Side-chain swaps in a minibinder against Phytoplasma ribosome recycling factor

The target is ribosome recycling factor from Phytoplasma, possibly a single domain of it: MQDYNQQIEILLKEINEKMNSQIKVMNEKFKYIRTGTANPQILDKVYIEYYNQTQPLRHFSSIYVAEGNQLHIKPFDPNLITNIKTAILKLNIGINPKVENNIIKLIFPKPSEEQRIQLTSKIKQNAEEAKIGIRNIRRQTNEKIKKIKLNQDWETTIIKQIQTIHDKFIKLIDELTNQKIKNY

Starting binder: SDEAIVEGLRPELERLVRALASAGDLTDEGIKNALAKILVDNGDLSDEVKDPALDVYLKIVEEEKAELAGQ

Backbone model:
């Protein structure tokens, strides 16, 4: 009986770890789905040569999102504006930087209704894939519990605990999905 | 009922598994991605439907894999 309690504790810990890994995979996929908002991460790969040193743009500028669909870049040194514009044009992202009051503005077109539908569908599909993974982990864990052949009351209690953990992760997937979609 | 909705999905799930088999895509990832697409495309299915639909789908996958191994 003590060995079974330890086996069950190990399984419950494993189920939490496996289910959390499904969330991490989903979140990685969400990073690569563009929303209807401007994403400062597109500028993470922009490097500027300044006094024989190549350093990231974010070291020389304040970068922030404005009006949901714009990236504003305010260089600490206005003399860098031309260098920054050239570096951004080399990204070939189809946006002509505008300069106003020593601020470089990248204005991204808001997605069309068709584009919003396609992006939302991709987000929902990635969420459903994570949920399928959560359900499979629950199924496999329930099978392991049934193979131990505990008494019926004990088995029912543990399967309820597994269901509670599963439901927690399903709700978390829904919350993260809604957060990702709400920017459209 | 939830059971009736799941049985209504069965022919689509069977066609899906046959298509995956023909494409050589009865992999863990192919199986998961294809089911996720069908569940999203079928609108507002509840978790009470999606859980048994997964069980039905995995049985169909097992049957198809067994059939291919018997060739």

All structures and outcomes here are computed predictions, with no binding measurements behind them.

The first design makes the swaps Ala36→Ser and Val40→Leu in helix 2 and ranks far worse than the starting binder, which serves as the reference. Binder Ala36 rests against target Glu128 and Glu129, and Val40 against target Lys124, Gln125 and Glu128. The variant cannot be placed reliably on the target. Both swaps add bulk and may crowd this patch.

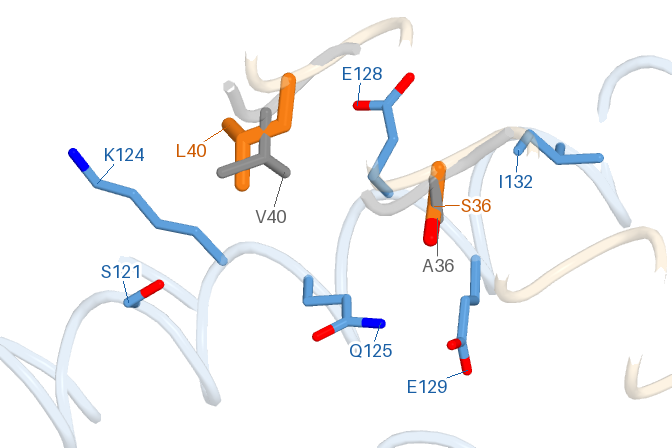
Ala36→Ser and Val40→Leu, with old side chains in gray, new ones in orange, and target residues including Lys124, Gln125, Glu128 and Glu129 in blue. Each close-up shows one of several predicted models, with close polar atoms joined by dashes; the text goes by what most predictions agree on, which may be fewer bonds.

Lys50→Asp with Asp55→Lys, in helix 3, is predicted to destabilize the complex greatly. In the reference, binder Lys50 forms a salt bridge with target Glu128, and Asp55 with target Arg139. The new arrangement is uncertain, but reversing the charges would plausibly turn both attractions into repulsions.

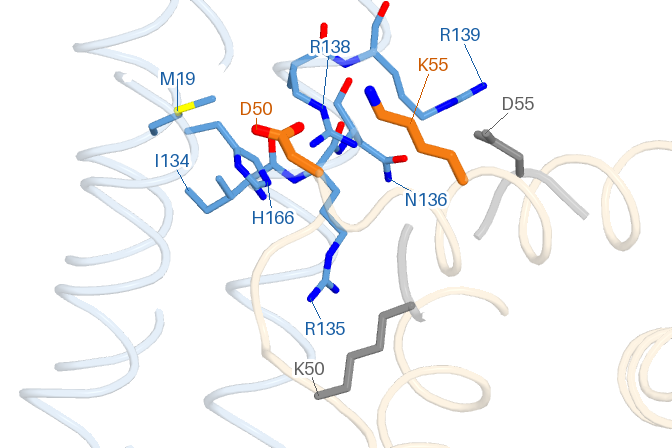
Lys50→Asp and Asp55→Lys overlaid on the reference pose, with target Arg135, Arg138 and Arg139.

Pairing Lys37→Glu in helix 2 with Leu54→Tyr in helix 3 puts the design far behind in the prediction. Binder Lys37 only grazes target Gln125, while Leu54 lies against target Arg135. With no dependable model of the new complex, the effects of the charge reversal and the larger ring cannot be separated.

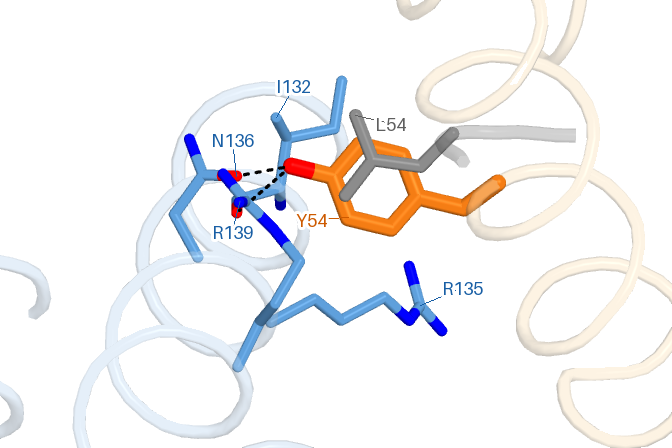
Leu54→Tyr beside target Ile132, Arg135, Asn136 and Arg139.

A design with Lys37→His and Leu39→Ile, both in helix 2, is much less likely to bind, by the model. It alters the faint touch of binder Lys37 on target Gln125 and the contact of Leu39 with target Glu128, and no clear binding mode remains. Isoleucine branches close to the backbone and may suit this helical site less well.

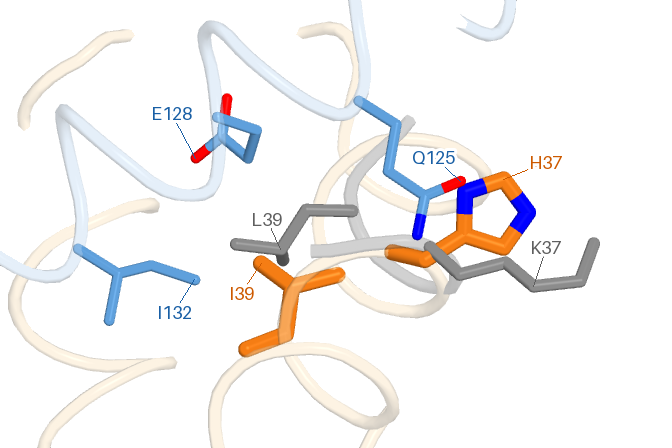
Lys37→His and Leu39→Ile on the reference pose, with target Gln125, Glu128 and Ile132.

Leu35→Trp in helix 2, together with Lys50→Phe, ranks far worse. Binder Leu35 makes a hydrophobic contact with target Ile132, where tryptophan may be too large. Phenylalanine would relieve the repulsion between Lys50 and target Lys131 and Arg135, but it cannot keep the salt bridge to Glu128. The variant's own contacts are unresolved.

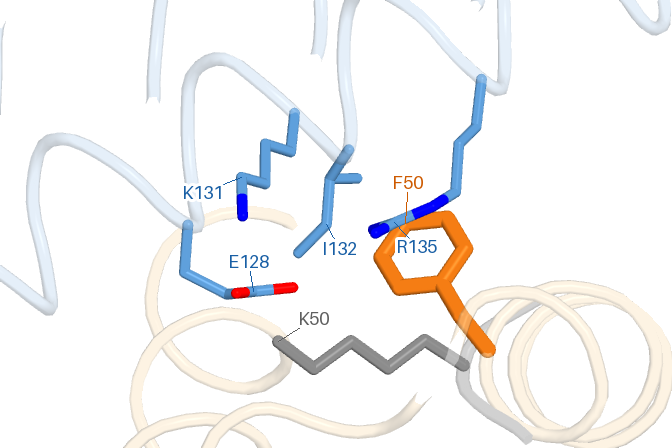
Lys50→Phe on the reference pose, among target Glu128, Lys131, Ile132 and Arg135.

With Leu39→Glu and Asp51→Gly, the design comes out far behind. Its placement is unreliable, but the reference suggests two costs: binder position 39 would bring an acid up to target Glu128, and position 51 would give up salt bridges to target Arg135 and Arg138. Glycine may also loosen helix 3.

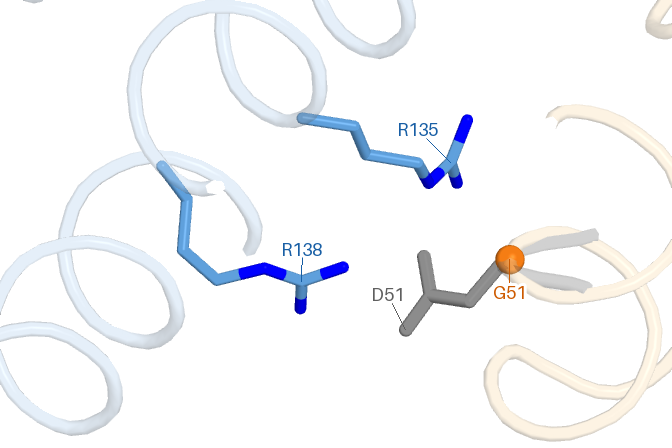
Asp51→Gly overlaid on the reference pose, opposite target Arg135 and Arg138.

Asp51→Glu plus Leu54→Phe is predicted to destabilize the complex severely. Both original binder residues meet target Arg135, and Asp51 also pairs with target Arg138. The swaps preserve charge and hydrophobic character while adding size. No trustworthy structure emerges, so the contacts leave the cause open.

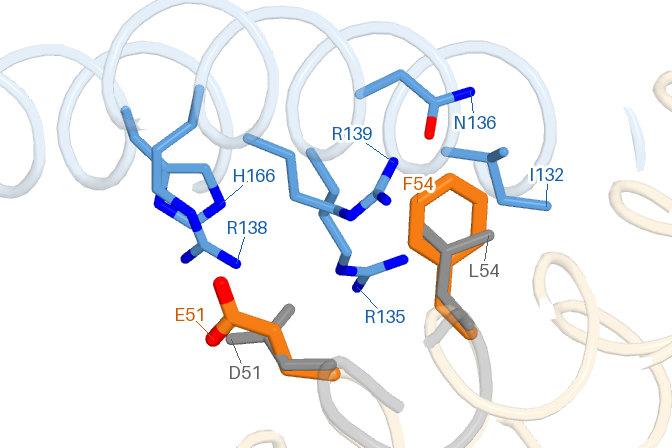
Asp51→Glu and Leu54→Phe on the reference pose, with target Ile132, Arg135, Asn136 and Arg138.

Lys32→Thr with Asn33→Lys, in helix 2, comes out ahead in the prediction and becomes the reference. Binder Thr32 keeps the old lysine's contacts with target Glu129 and Ile132. Where Asn33 hardly reaches target Gln125 and Glu129, Lys33 makes a backbone hydrogen bond to the former and leans on the latter. The positive charge may be better placed at position 33, though neither swap is tested alone.

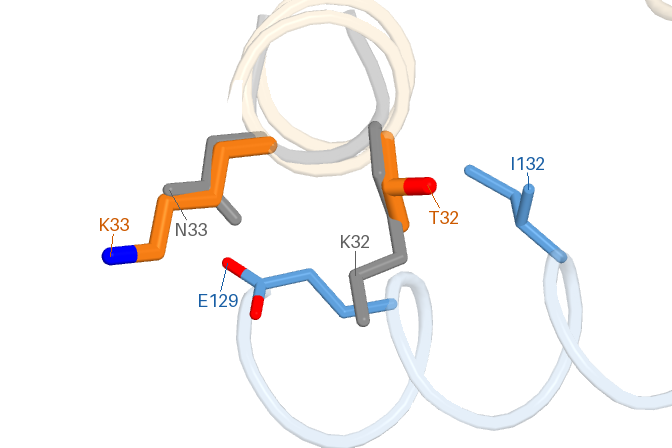
Lys32→Thr and Asn33→Lys with target Glu129 and Ile132.

On this new reference, Leu35→Asn and Lys50→His make binding much less likely, by the model. Asparagine would set a polar amide against target Ile132, and a mostly neutral histidine is a poor salt-bridge partner for target Glu128. Both explanations are inferences, since the variant finds no convincing position on the target.

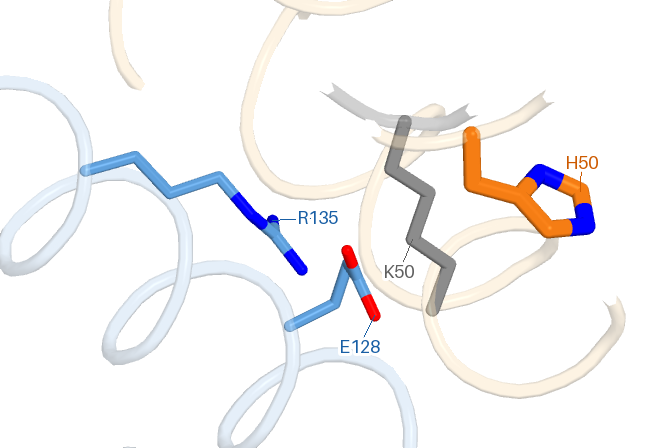
Lys50→His on the reference pose, with target Glu128 and Arg135.

The single swap Asp55→Leu ranks far worse. Binder Asp55 only brushes target Arg139 in this reference, and the variant has no reliable geometry, so direct contacts do not explain so large a drop. The acid may matter through longer-range attraction to the target's arginines.

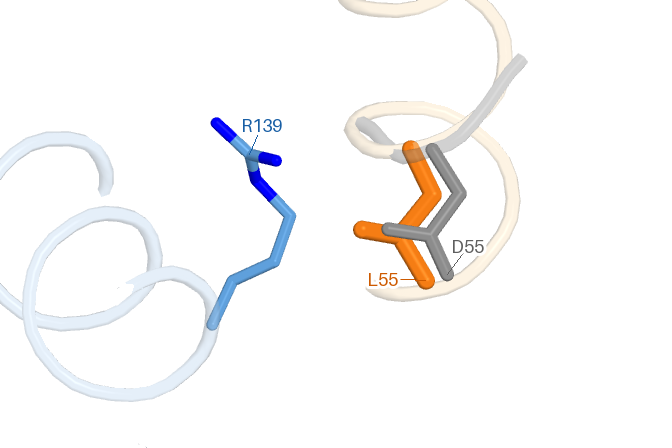
Asp55→Leu overlaid on the reference pose, near target Arg139.

Together, Val40→Arg and Leu54→Phe are predicted to stabilize the complex, and both pass into the reference. Binder Val40 touches target Lys124 and Glu128, whereas Arg40 lies along Ser121, Lys124 and Gln125 and hydrogen-bonds to Ser121 and Gln125. Binder Phe54 extends the leucine's contact with target Arg135 to Ile132 and Asn136. Elsewhere, binder Asp47 gains a salt bridge to target Lys131 and a contact with Ile170, though it nears the like-charged Asp174, and binder Lys50 moves clear of target Lys131 and Arg135. Phe54 is evidently tolerated here, which suggests that the earlier loss came from Asp51→Glu or from that pairing.

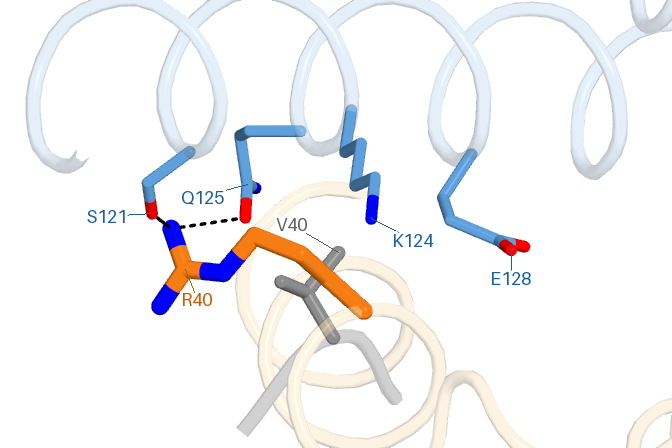
Val40→Arg with target Ser121, Lys124, Gln125 and Glu128.

Leu35→Phe with Arg40→Leu falls far behind in the prediction. Binder Phe35 still meets target Ile132, and Leu40 still meets target Lys124 and Gln125, but the arginine's hydrogen bonds are gone. So are the backbone hydrogen bond from binder Lys37 to target Gln125 and the contacts of binder Leu39 and Asp47 with target Glu128 and Ile170, respectively. Losing the polar links probably hurts, and the ring may contribute.

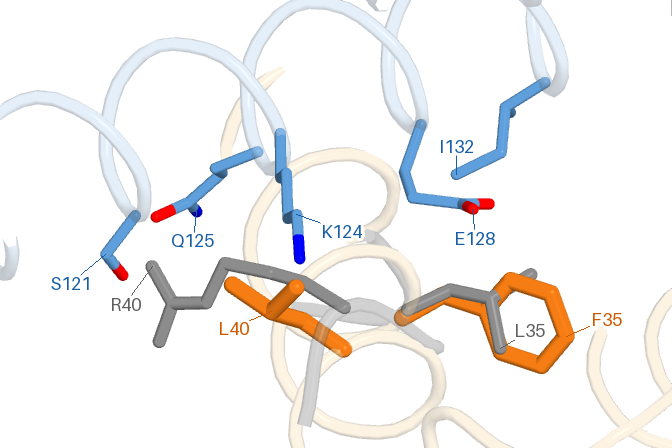
Arg40→Leu and Leu35→Phe with target Ser121, Lys124, Gln125 and Ile132.

Ala36→Leu alone leaves the design much less likely to bind, by the model. The binder's small methyl group sits against target Glu128 and Glu129, and with leucine no well-defined complex is found. There is probably too little room between the helices.

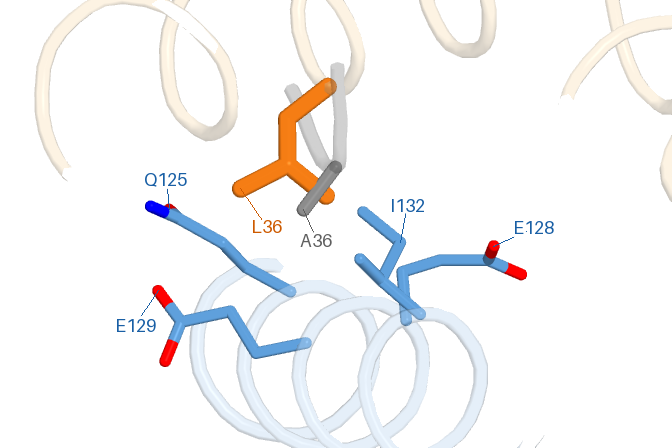
Ala36→Leu among target Gln125, Glu128, Glu129 and Ile132.

The design carrying Asp47→Leu and Phe54→Glu ranks far worse. Leucine cannot make the salt bridges of binder Asp47 to target Lys131 and Arg135, and glutamate replaces the ring covering target Ile132, Arg135 and Asn136 with a charge. Either could be costly, and the new structure is too uncertain to say which.

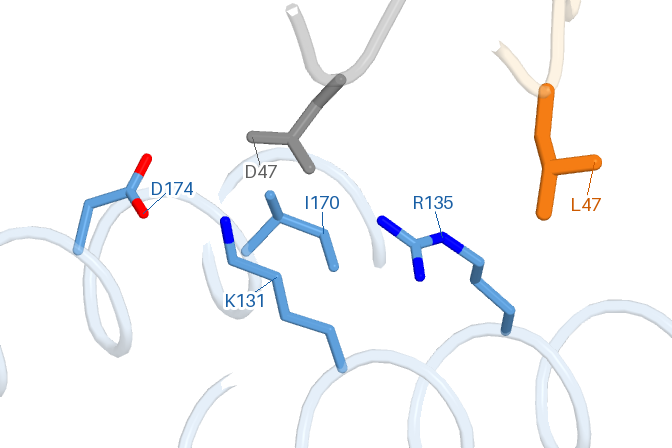
Asp47→Leu on the reference pose, with target Lys131, Arg135, Ile170 and Asp174.

Leu35→Phe combined with Phe54→His comes out behind. Binder position 35 stays on target Ile132, while His54 keeps target Ile132 and Arg135 but no longer reaches Asn136. Binder Lys50 also approaches the like charge of target Lys131. Both designs containing Phe35 lose ground, which casts suspicion on it without isolating it.

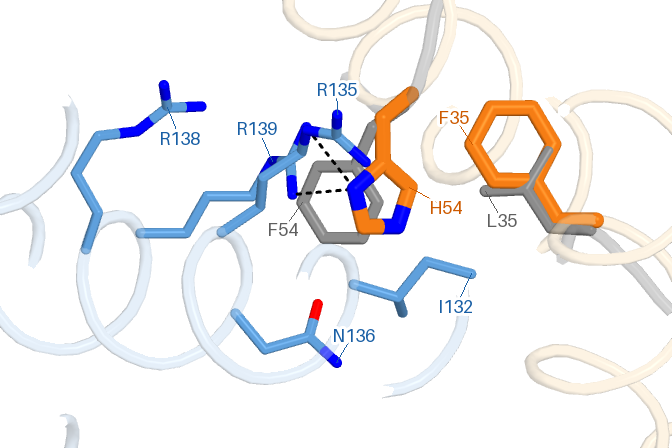
Phe54→His and Leu35→Phe with target Ile132, Arg135 and Asn136.

Phe54→Gln on its own ranks better and gives the new reference. Like the ring, binder Gln54 lies against target Ile132 and Arg135, but it adds hydrogen bonds to Arg135, Asn136 and the backbone of Ile132. The neutral amide probably suits this partly polar site by supplying both kinds of contact. Nearby, binder Leu39 gains contact with target Ile132, Asp51 trades its salt bridge with target Arg135 for simple packing, and Asp55 switches its salt bridge from target Arg138 to Arg139.

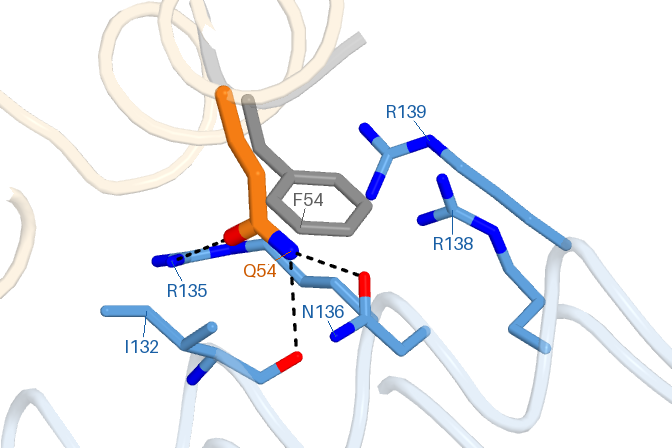
Phe54→Gln with target Ile132, Arg135, Asn136, Arg138 and Arg139.

Ala36→Ser with Asp47→Phe is predicted to destabilize the complex greatly. Binder Ser36 keeps the alanine's contacts and adds a hydrogen bond to the backbone of target Gln125, but binder Lys33 and Lys37 lose their backbone hydrogen bonds to that residue, and Arg40 no longer rests against target Ser121. Binder Phe47 touches target Arg135 and His166, giving up the salt bridges to Lys131 and Arg135. These losses seem to outweigh the new bond.

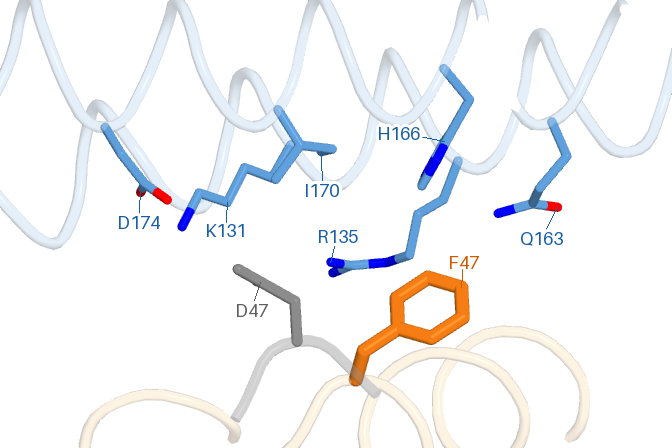
Asp47→Phe with target Lys131, Arg135, His166 and Ile170.

The best design overall carries Lys32→Thr, Asn33→Lys, Val40→Arg and Leu54→Gln. It ranks far better than the start, and its interface is predicted with confidence.

Final binder: SDEAIVEGLRPELERLVRALASAGDLTDEGITKALAKILRDNGDLSDEVKDPAQDVYLKIVEEEKAELAGQ

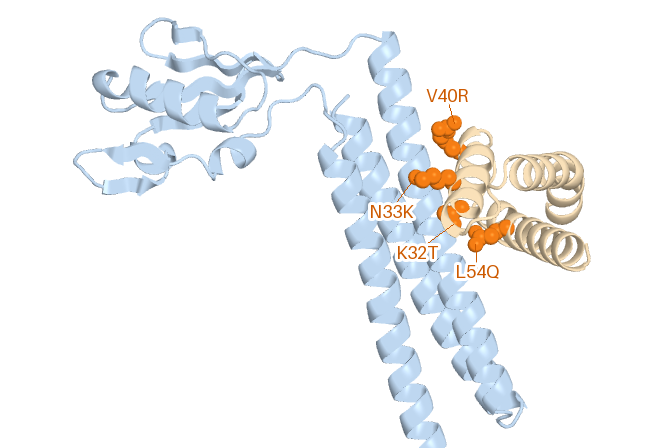
The whole final complex, with the target in pale blue, the binder in pale orange and side chains that differ from the start as orange spheres.

The predictions favor a binder that meets this helical target surface with helices 2 and 3. On helix 2, they favor a small alanine at 36 against target Glu128 and Glu129, flanked by leucines at 35 and 39 that reach target Ile132. Binder Thr32 touches target Glu129 and Ile132, Lys33 forms a salt bridge with target Glu129 in the final model, and the long, polar Arg40 hydrogen-bonds to target Ser121 and Gln125.

On helix 3, they favor aspartates at 47, 51 and 55 facing the target's basic strip of Lys131, Arg135, Arg138 and Arg139, a lysine at 50 for target Glu128, and a glutamine at 54 that both packs and hydrogen-bonds. They argue against bulk at 36, aromatic or polar replacements at 35, leucine at 40, and removing or reversing these helix 3 charges. The evidence is most direct at binder positions 36, 54 and 55, where swaps are tested singly; the other preferences rest on paired swaps.